The target was a GIY-YIG nuclease family protein from a Candidatus Dojkabacteria bacterium.

Target sequence: MKQKFFYCYILYSSKLNQSYVGYTSNLKQRLVDHHNNPTRTTARADDWKLVWYASFRSKELAEKFEKYLKTGNGRVFMRKRLIGNLVEVNDNKE

Starting antibody Fv, numbered sequentially along each chain: VH: QVQLQQSGSELVRPGASVKLSCKASGYTSKNYFMHWVKQRPGQGLEWIGTILSSSGTSYYDEKFKNKATLTVDTSSSTAFMQLSSLTSEDSAVYFCTREDYDKETEHSTYYWGQGTLVTVSA VL: QAVVTQESALTTSPGETVTLTCRSSTGAVADGGDFNWVQEKPDHFFTGLIGDTENRIPGVPARFSGSLIGHKAALTITGAQTEDESVYFCALLLVVEMVFGGGTKLTVL

Predicted complex (target, then binder):
Amino acid sequence: MKQKFFYCYILYSSKLNQSYVGYTSNLKQRLVDHHNNPTRTTARADDWKLVWYASFRSKELAEKFEKYLKTGNGRVFMRKRLIGNLVEVNDNKE
Amino acid sequence: QVQLQQSGSELVRPGASVKLSCKASGYTSKNYFMHWVKQRPGQGLEWIGTILSSSGTSYYDEKFKNKATLTVDTSSSTAFMQLSSLTSEDSAVYFCTREDYDKETEHSTYYWGQGTLVTVSA
Amino acid sequence: QAVVTQESALTTSPGETVTLTCRSSTGAVADGGDFNWVQEKPDHFFTGLIGDTENRIPGVPARFSGSLIGHKAALTITGAQTEDESVYFCALLLVVEMVFGGGTKLTVL
């Protein structure tokens, strides 16, 4: 039987120069839902693209990591370690 | 069952571009992932990229991000791949393979096109 | 980037059980990825066999099964037949990406 995974993920919009951090137990379906049934945040653009994700065996750990990435320290970690300088590069290349 | 029909073989010159098509027939979902795959003679398979039909969002292997451009036309059930700045290394058979994900079963079904031969010759 | 590794060749006989293996360099279980198995018959004819590591695709003969054995994906042919002589590719699906193994040439003698 296939093991269940839980996902923390990051979307990025070049049009908005913004990232979005999310959690889901079904990442493929969530990518479809962001287009068809967006959140208030992801409804602001049509170019959101998955740029990073991680799988976890623990729902609690995945949710805690999502929460961490939404903090000030988590955003610094995200920029340096997970998605590189996407925001900085886009700011310099606009 | 879904069947994928790819466009016919192409003979093109270096530096040109070519646009390959992959049309679905039979019963089809509107929400799918279309993967594109390259096979050179005597070599294995290389993933080129994937496009989500729902949004048109595309993802590319780093090797192909400046080579391939993926698009979809949902009204005609056709996916496209354009290859630019062709060189002899682009001579290959190119496949589309469609992934239909079923959210209720959480399983995917895969369909393969017959391949399109692209030959780049001076 | 993940690298997927398969045996280059295996030989079996009609009626025997043979197992092909597929391993990801990054550990597919830790990455949450799934393995697919695809059969290449002559003239680049590709047929999906197994999706989501274990699920036989409708229409595929029951002698084909997919599983995880430790950290490897496995394709098992129970009672191999001469028509099973083919190249078998394993693909790791990482949400939107695919990574193919090099293929296993199965010979049935």

Every structure and binding outcome described here was computed, and none rests on an experimental measurement.

Carrying threonine in place of heavy-chain Ser58, the binder formed an interaction with the target that was predicted to match that of the starting design, the first baseline. This CDR-H2 serine hydrogen-bonded through its backbone to Lys49, on a strand of the target, and threonine did the same. A backbone bond can survive a change of side chain, which probably explains why the added methyl group mattered little. Elsewhere, light-chain Asp52 gained a salt bridge to the target's Lys2, with no evident benefit.

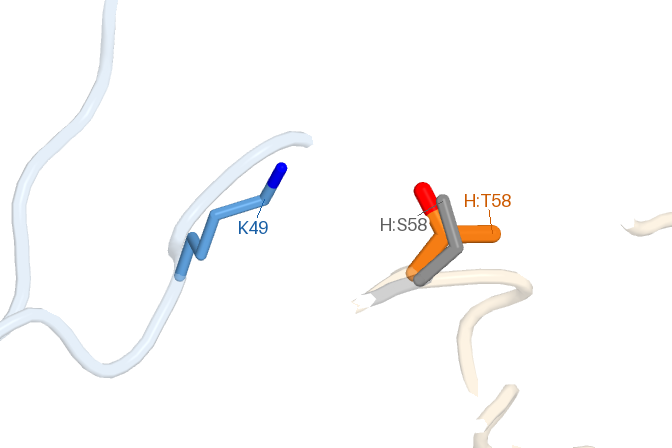
Threonine in place of heavy-chain Ser58 beside the target's Lys49, with the old side chain in gray, the new one in orange and the target in blue. In every panel, a dashed line is a polar contact in that particular model; the text counts only contacts that most of the models share.

When arginine was engineered in place of light-chain Glu54, the target was predicted to find the binder an essentially unchanged partner. The CDR-L2 glutamate had rested against the target's Met1, which arginine only grazed. Salt bridges appeared from light-chain Asp34 to the target's Lys28 and from light-chain Asp52 to its Lys2. Since even a charge reversal was tolerated, this contact with the tip of the target chain seemed to contribute little.

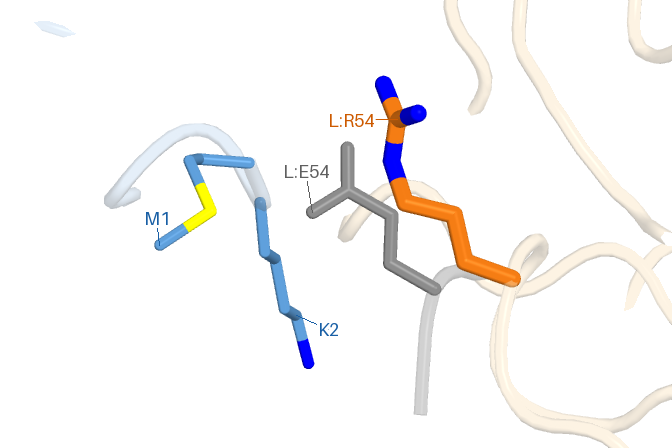
Arginine in place of light-chain Glu54, with the target's Met1 and Lys2.

The mutant with histidine in place of light-chain Ala30 looked, in the predictions, like neither a better nor a worse binder than the baseline. Neither residue made lasting contact with the target from this CDR-L1 position, so the imidazole ring apparently found no partner.

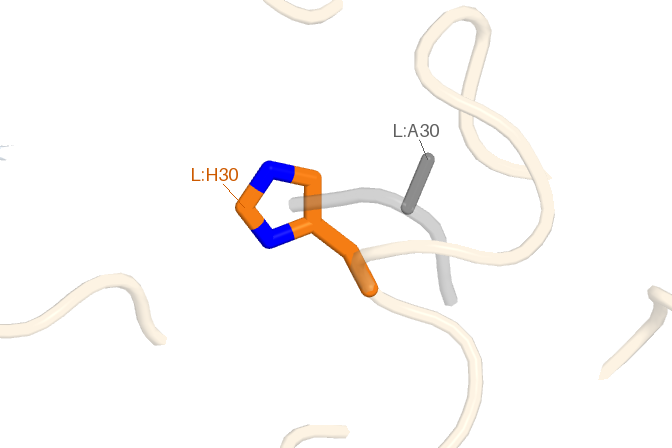
Histidine in place of light-chain Ala30, with the old binder laid onto the new pose and no target residue close enough to be drawn.

In comparison to the baseline, the binder carrying asparagine in place of light-chain Asp34 showed no real change in predicted affinity. The CDR-L1 aspartate had lain against the target's Lys2 and formed a salt bridge with it. The neutral amide gave up both interactions and merely brushed the target's Lys28, while heavy-chain Tyr101 picked up contact with the target's Gln29. The salt bridge thus appeared dispensable, as exposed ion pairs often are when water solvates the separate charges well.

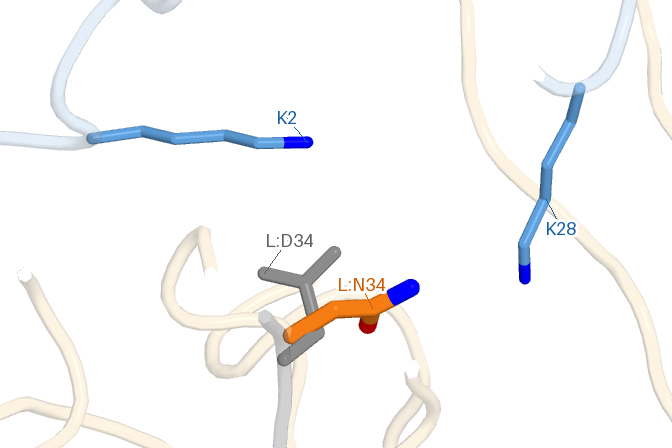
Asparagine in place of light-chain Asp34, with the target's Lys2 and Lys28.

Carrying serine in place of light-chain Ala30 and phenylalanine in place of light-chain Leu94, the binder formed an interaction computed to be about as strong as the baseline's. Serine, like alanine and histidine, had no stable contact with the target. In CDR-L3, phenylalanine made only the glancing contact with the target's Tyr53 that leucine had made. Neither position seemed engaged enough for its new chemistry to count.

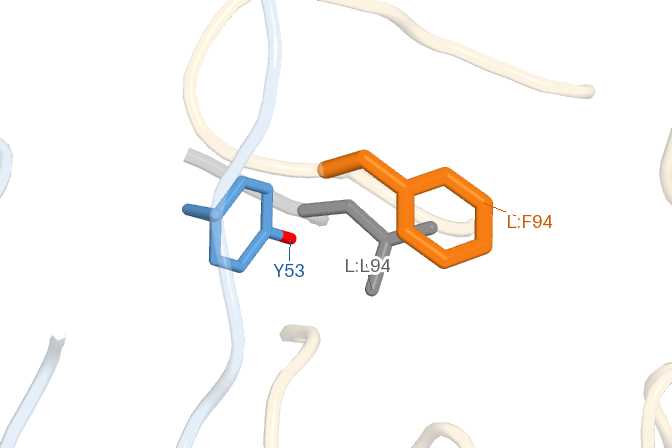
Phenylalanine in place of light-chain Leu94, with the target's Tyr53.

With threonine engineered in place of heavy-chain Ser54 and tryptophan in place of light-chain Val95, the target was predicted to find the binder a far looser partner. The CDR-H2 serine had sat against the target's helix at Val32 and made a backbone hydrogen bond to its His35. The CDR-L3 valine had nestled against the target's Leu27 and Tyr53. The mutant could not be placed reliably on the target, so its contacts were unknown. An indole might have overfilled the space that suited valine, or a branched threonine might have crowded the helix, but the two effects could not be separated.

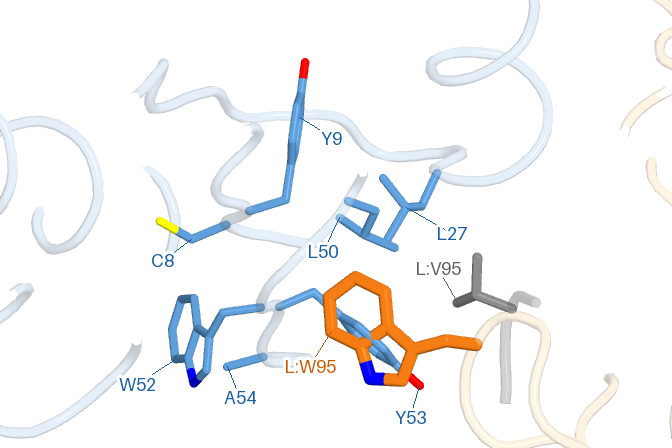
Tryptophan in place of light-chain Val95, laid onto the earlier design's pose, with the target's Cys8, Tyr9, Leu27, Leu50, Trp52, Tyr53 and Ala54.

The mutant with phenylalanine in place of heavy-chain Tyr59 looked like a far worse binder than the baseline in the calculations. This CDR-H2 tyrosine had lain along the target's Lys49 and Leu50 and hydrogen-bonded to the backbone of Leu50. Phenylalanine kept the ring and lacked only the hydroxyl, yet no dependable binding arrangement emerged. The likely inference was that the hydroxyl anchored the loop to the target's strand, something a nonpolar ring could not do alone.

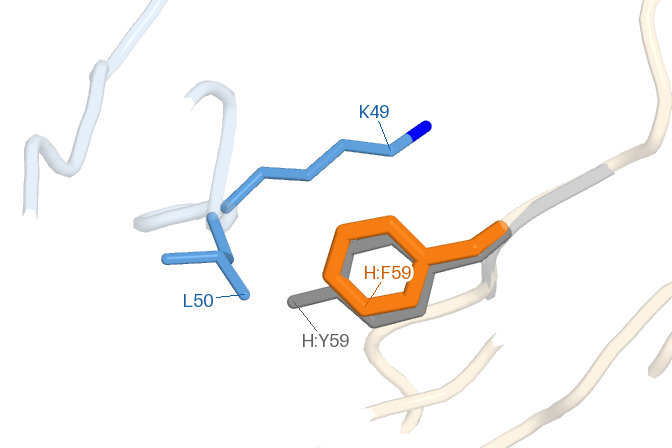
Phenylalanine in place of heavy-chain Tyr59, laid onto the earlier design's pose, with the target's Lys49 and Leu50.

Compared with the baseline, the binder carrying isoleucine in place of light-chain Val29 and asparagine in place of light-chain Val96 showed a large loss of predicted affinity. Val29, in CDR-L1, had leaned on the target's Phe5, and Val96, in CDR-L3, had just reached the target's Leu31. The mutant's position on the target was too uncertain for contacts to be assigned. Extra bulk beside the phenylalanine or a polar amide near the leucine could have been responsible, but neither substitution was tested alone.

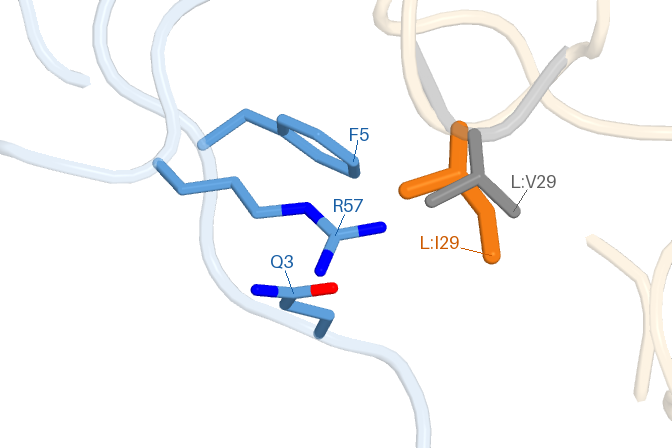
Isoleucine in place of light-chain Val29, laid onto the earlier design's pose, with the target's Gln3, Phe5 and Arg57.

Carrying tryptophan in place of light-chain Gly32, the binder formed an interaction predicted to be on a par with the baseline's. The CDR-L1 glycine's backbone hydrogen bond to the target's Tyr7 was lost, and the indole only skimmed the target's Phe5 and Ser55. Heavy-chain Tyr101 gained contact with the target's Gln29, and the salt bridges from light-chain Asp34 and Asp52 to the target's Lys28 and Lys2 reappeared. There seemed to be room for a large residue here, but no snug site to reward it.

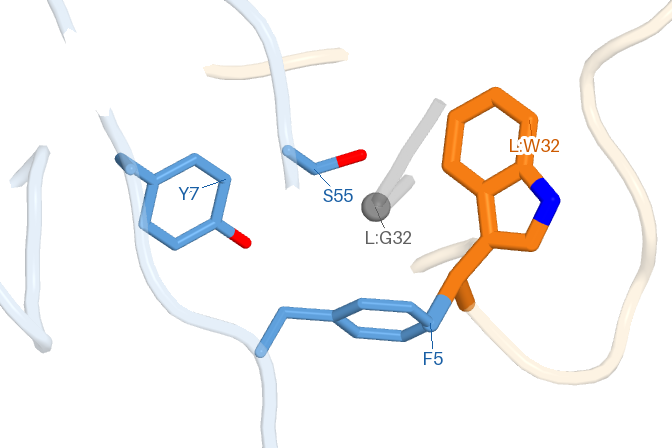
Tryptophan in place of light-chain Gly32, with the target's Phe5, Tyr7 and Ser55.

With valine engineered in place of heavy-chain Tyr101, the target was expected to find the binder much the same partner as before. The CDR-H3 tyrosine had rested on the target's Asn26 and hydrogen-bonded to it, whereas valine made only faint contact with the target's Gln29. The same light-chain salt bridges appeared again and may have compensated, although their recurrence after unrelated substitutions suggested that they formed and broke easily. Unlike heavy-chain Tyr59, this tyrosine appeared replaceable. The starting design remained the baseline.

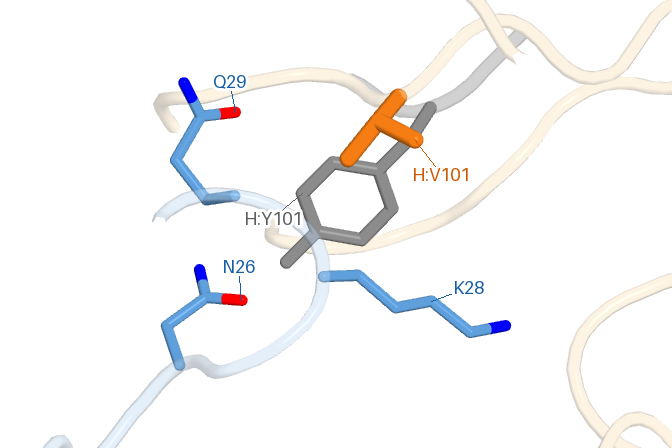
Valine in place of heavy-chain Tyr101, with the target's Asn26, Lys28 and Gln29.

The mutant with threonine in place of light-chain Asp31 and arginine in place of light-chain Asp34 looked like a better binder in the predictions, and it became the baseline. Asp31, in CDR-L1, had grazed the target's Tyr53 and Ser55, and threonine grazed only Ser55. Arginine gave up the salt bridge to the target's Lys2 and found no regular partner, while heavy-chain Tyr101 gained contact with the target's Gln29. These contacts did not explain the improvement. Removing carboxylates may have lowered the cost of shedding water on binding, but asparagine at light-chain position 34 had made no difference, and neither of the new substitutions could be credited individually.

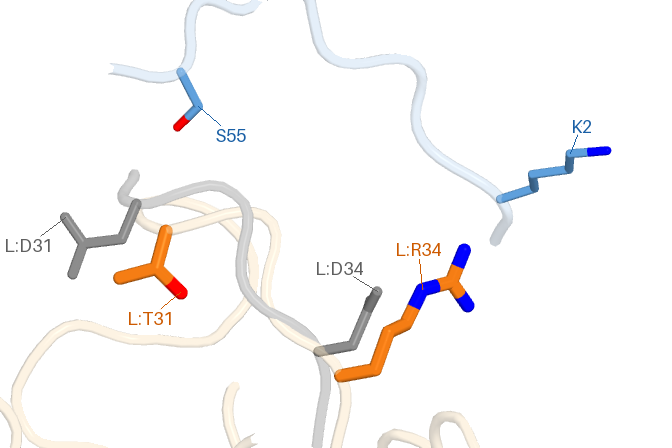
Threonine and arginine in place of light-chain Asp31 and Asp34, respectively, with the target's Lys2 and Ser55.

Relative to this baseline, the binder carrying leucine in place of heavy-chain Tyr59 and methionine in place of light-chain Gly32 showed a loss of predicted affinity. Leucine could not reproduce the tyrosine's hydrogen bond and only brushed the target's Leu50 and Val51. Methionine settled against the target's Phe5, where glycine had by then made only light contact with Phe5, Tyr7 and Ser55. The binder shifted on the target, losing the backbone bond from heavy-chain Ser58 to the target's Lys49 and the contact of heavy-chain Asn31 with its Val32. Heavy-chain Leu52 now met Val32, and light-chain Val95 gained packing and a backbone hydrogen bond with the target's Lys28. The substitutions were not separated, but the earlier phenylalanine result made the missing tyrosine the likelier cause. Both were discarded.

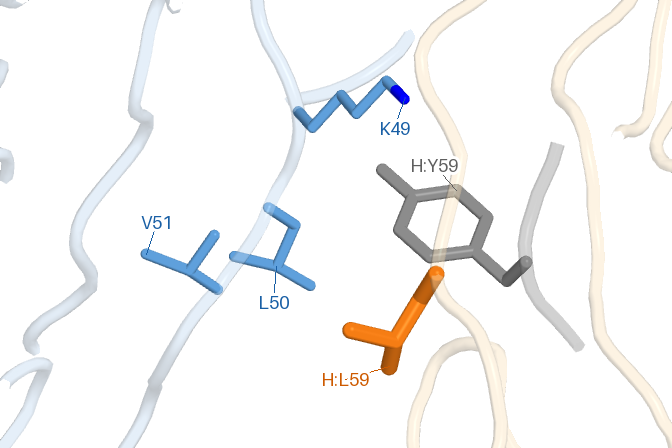
Leucine in place of heavy-chain Tyr59, with the target's Lys49, Leu50 and Val51.

Carrying tryptophan in place of heavy-chain Phe33, the binder formed an interaction predicted to be stronger than the baseline's. The CDR-H1 phenylalanine had lain against Lys28 and Val32 on the target's helix, and tryptophan covered Lys28 and Leu31. Heavy-chain Leu52 correspondingly moved its contact from Leu31 to Val32, and light-chain Val95 gained a backbone hydrogen bond to Lys28. The broader ring probably fitted better over the nonpolar surface formed by the leucine and the lysine's hydrocarbon stem. This mutant became the baseline.

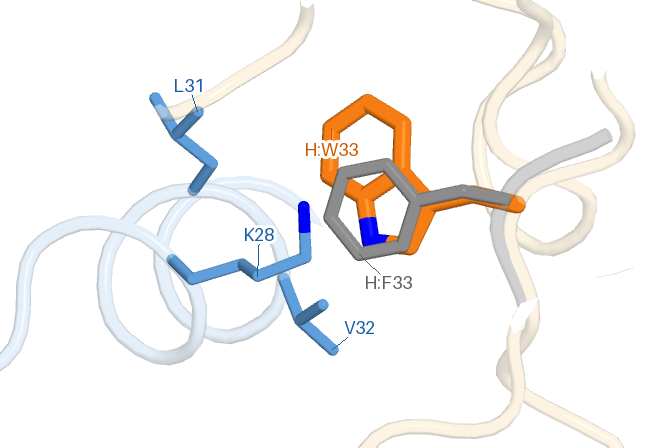
Tryptophan in place of heavy-chain Phe33, with the target's Lys28, Leu31 and Val32.

When phenylalanine alone was engineered in place of light-chain Leu94, the target was predicted to find the binder an unchanged partner. Leucine had lightly touched the target's Lys28 and Tyr53, and phenylalanine kept only the slight contact with Tyr53. As in the earlier double mutant, a nearby aromatic ring was apparently not enough to produce useful stacking, and leucine was retained.

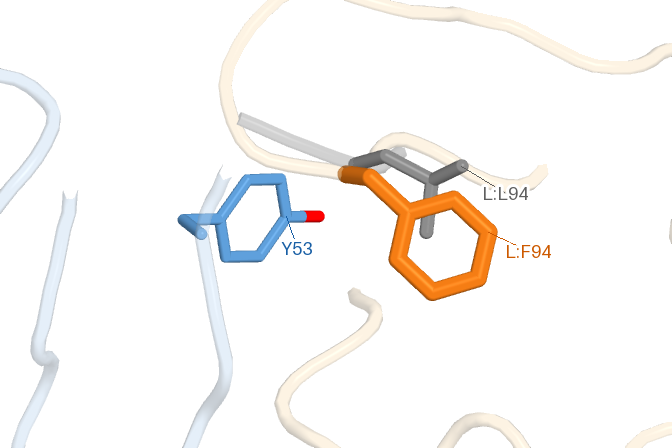
Phenylalanine in place of light-chain Leu94, with the target's Tyr53.

The mutant with isoleucine in place of heavy-chain Thr57 looked like a better binder than the baseline in the calculations, and it was kept. The CDR-H2 threonine had rested against the target's Lys49. Isoleucine preserved that contact and also reached Asp47 in the adjoining target loop. It retained threonine's branched shape while replacing the hydroxyl with a longer nonpolar arm, which plausibly covered more of the hydrocarbon portions of these charged residues.

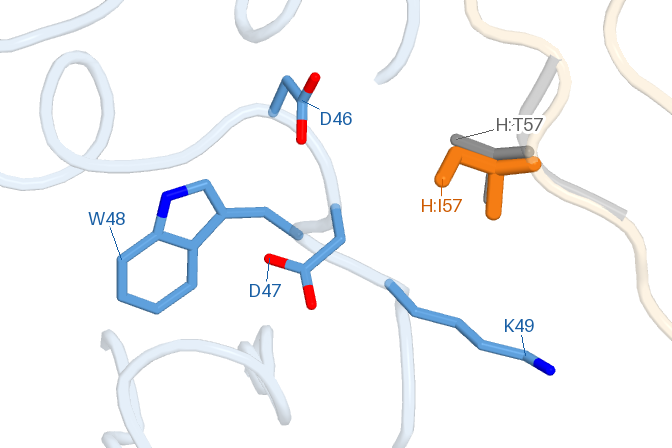
Isoleucine in place of heavy-chain Thr57, with the target's Asp46, Asp47, Trp48 and Lys49.

That mutant was the best design overall, combining heavy-chain Trp33 and Ile57 with light-chain Thr31 and Arg34. It was predicted to bind far better than the starting design, and its interface was modelled with confidence.

Final sequence: VH: QVQLQQSGSELVRPGASVKLSCKASGYTSKNYWMHWVKQRPGQGLEWIGTILSSSGISYYDEKFKNKATLTVDTSSSTAFMQLSSLTSEDSAVYFCTREDYDKETEHSTYYWGQGTLVTVSA VL: QAVVTQESALTTSPGETVTLTCRSSTGAVATGGRFNWVQEKPDHFFTGLIGDTENRIPGVPARFSGSLIGHKAALTITGAQTEDESVYFCALLLVVEMVFGGGTKLTVL

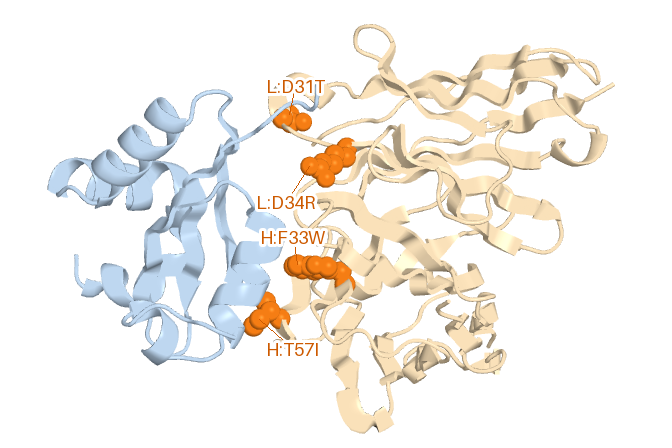
The whole final complex, with the target in pale blue, the binder in pale orange and the side chains that differ from the start as orange spheres.

Taken together, the predictions favored a binder that held both the target's helix from Leu27 to His35 and its strand at Lys49 and Leu50. On the strand, they favored tyrosine at heavy-chain position 59, able to hydrogen-bond to the target's backbone, and a branched nonpolar residue at position 57, with either serine or threonine supplying the backbone bond between them. On the helix, they favored tryptophan at heavy-chain position 33, over the target's Lys28 and Leu31. Heavy-chain Glu99 paired with Lys28 in both the starting and final models, although its importance was not tested. In CDR-L1, the preference was for light-chain Thr31 and Arg34 together over the original aspartates, and in the final model Thr31 made a backbone hydrogen bond to the target's Ser55.

The clearest thing to avoid was removing the hydroxyl of heavy-chain Tyr59. The predictions also favored keeping the small heavy-chain Ser54 and the compact, nonpolar light-chain Val29, Val95 and Val96, though these were changed only in pairs. They offered little reward for extra bulk at light-chain positions 30, 32 and 94, or for further salt bridges to the target's Lys2 and Lys28.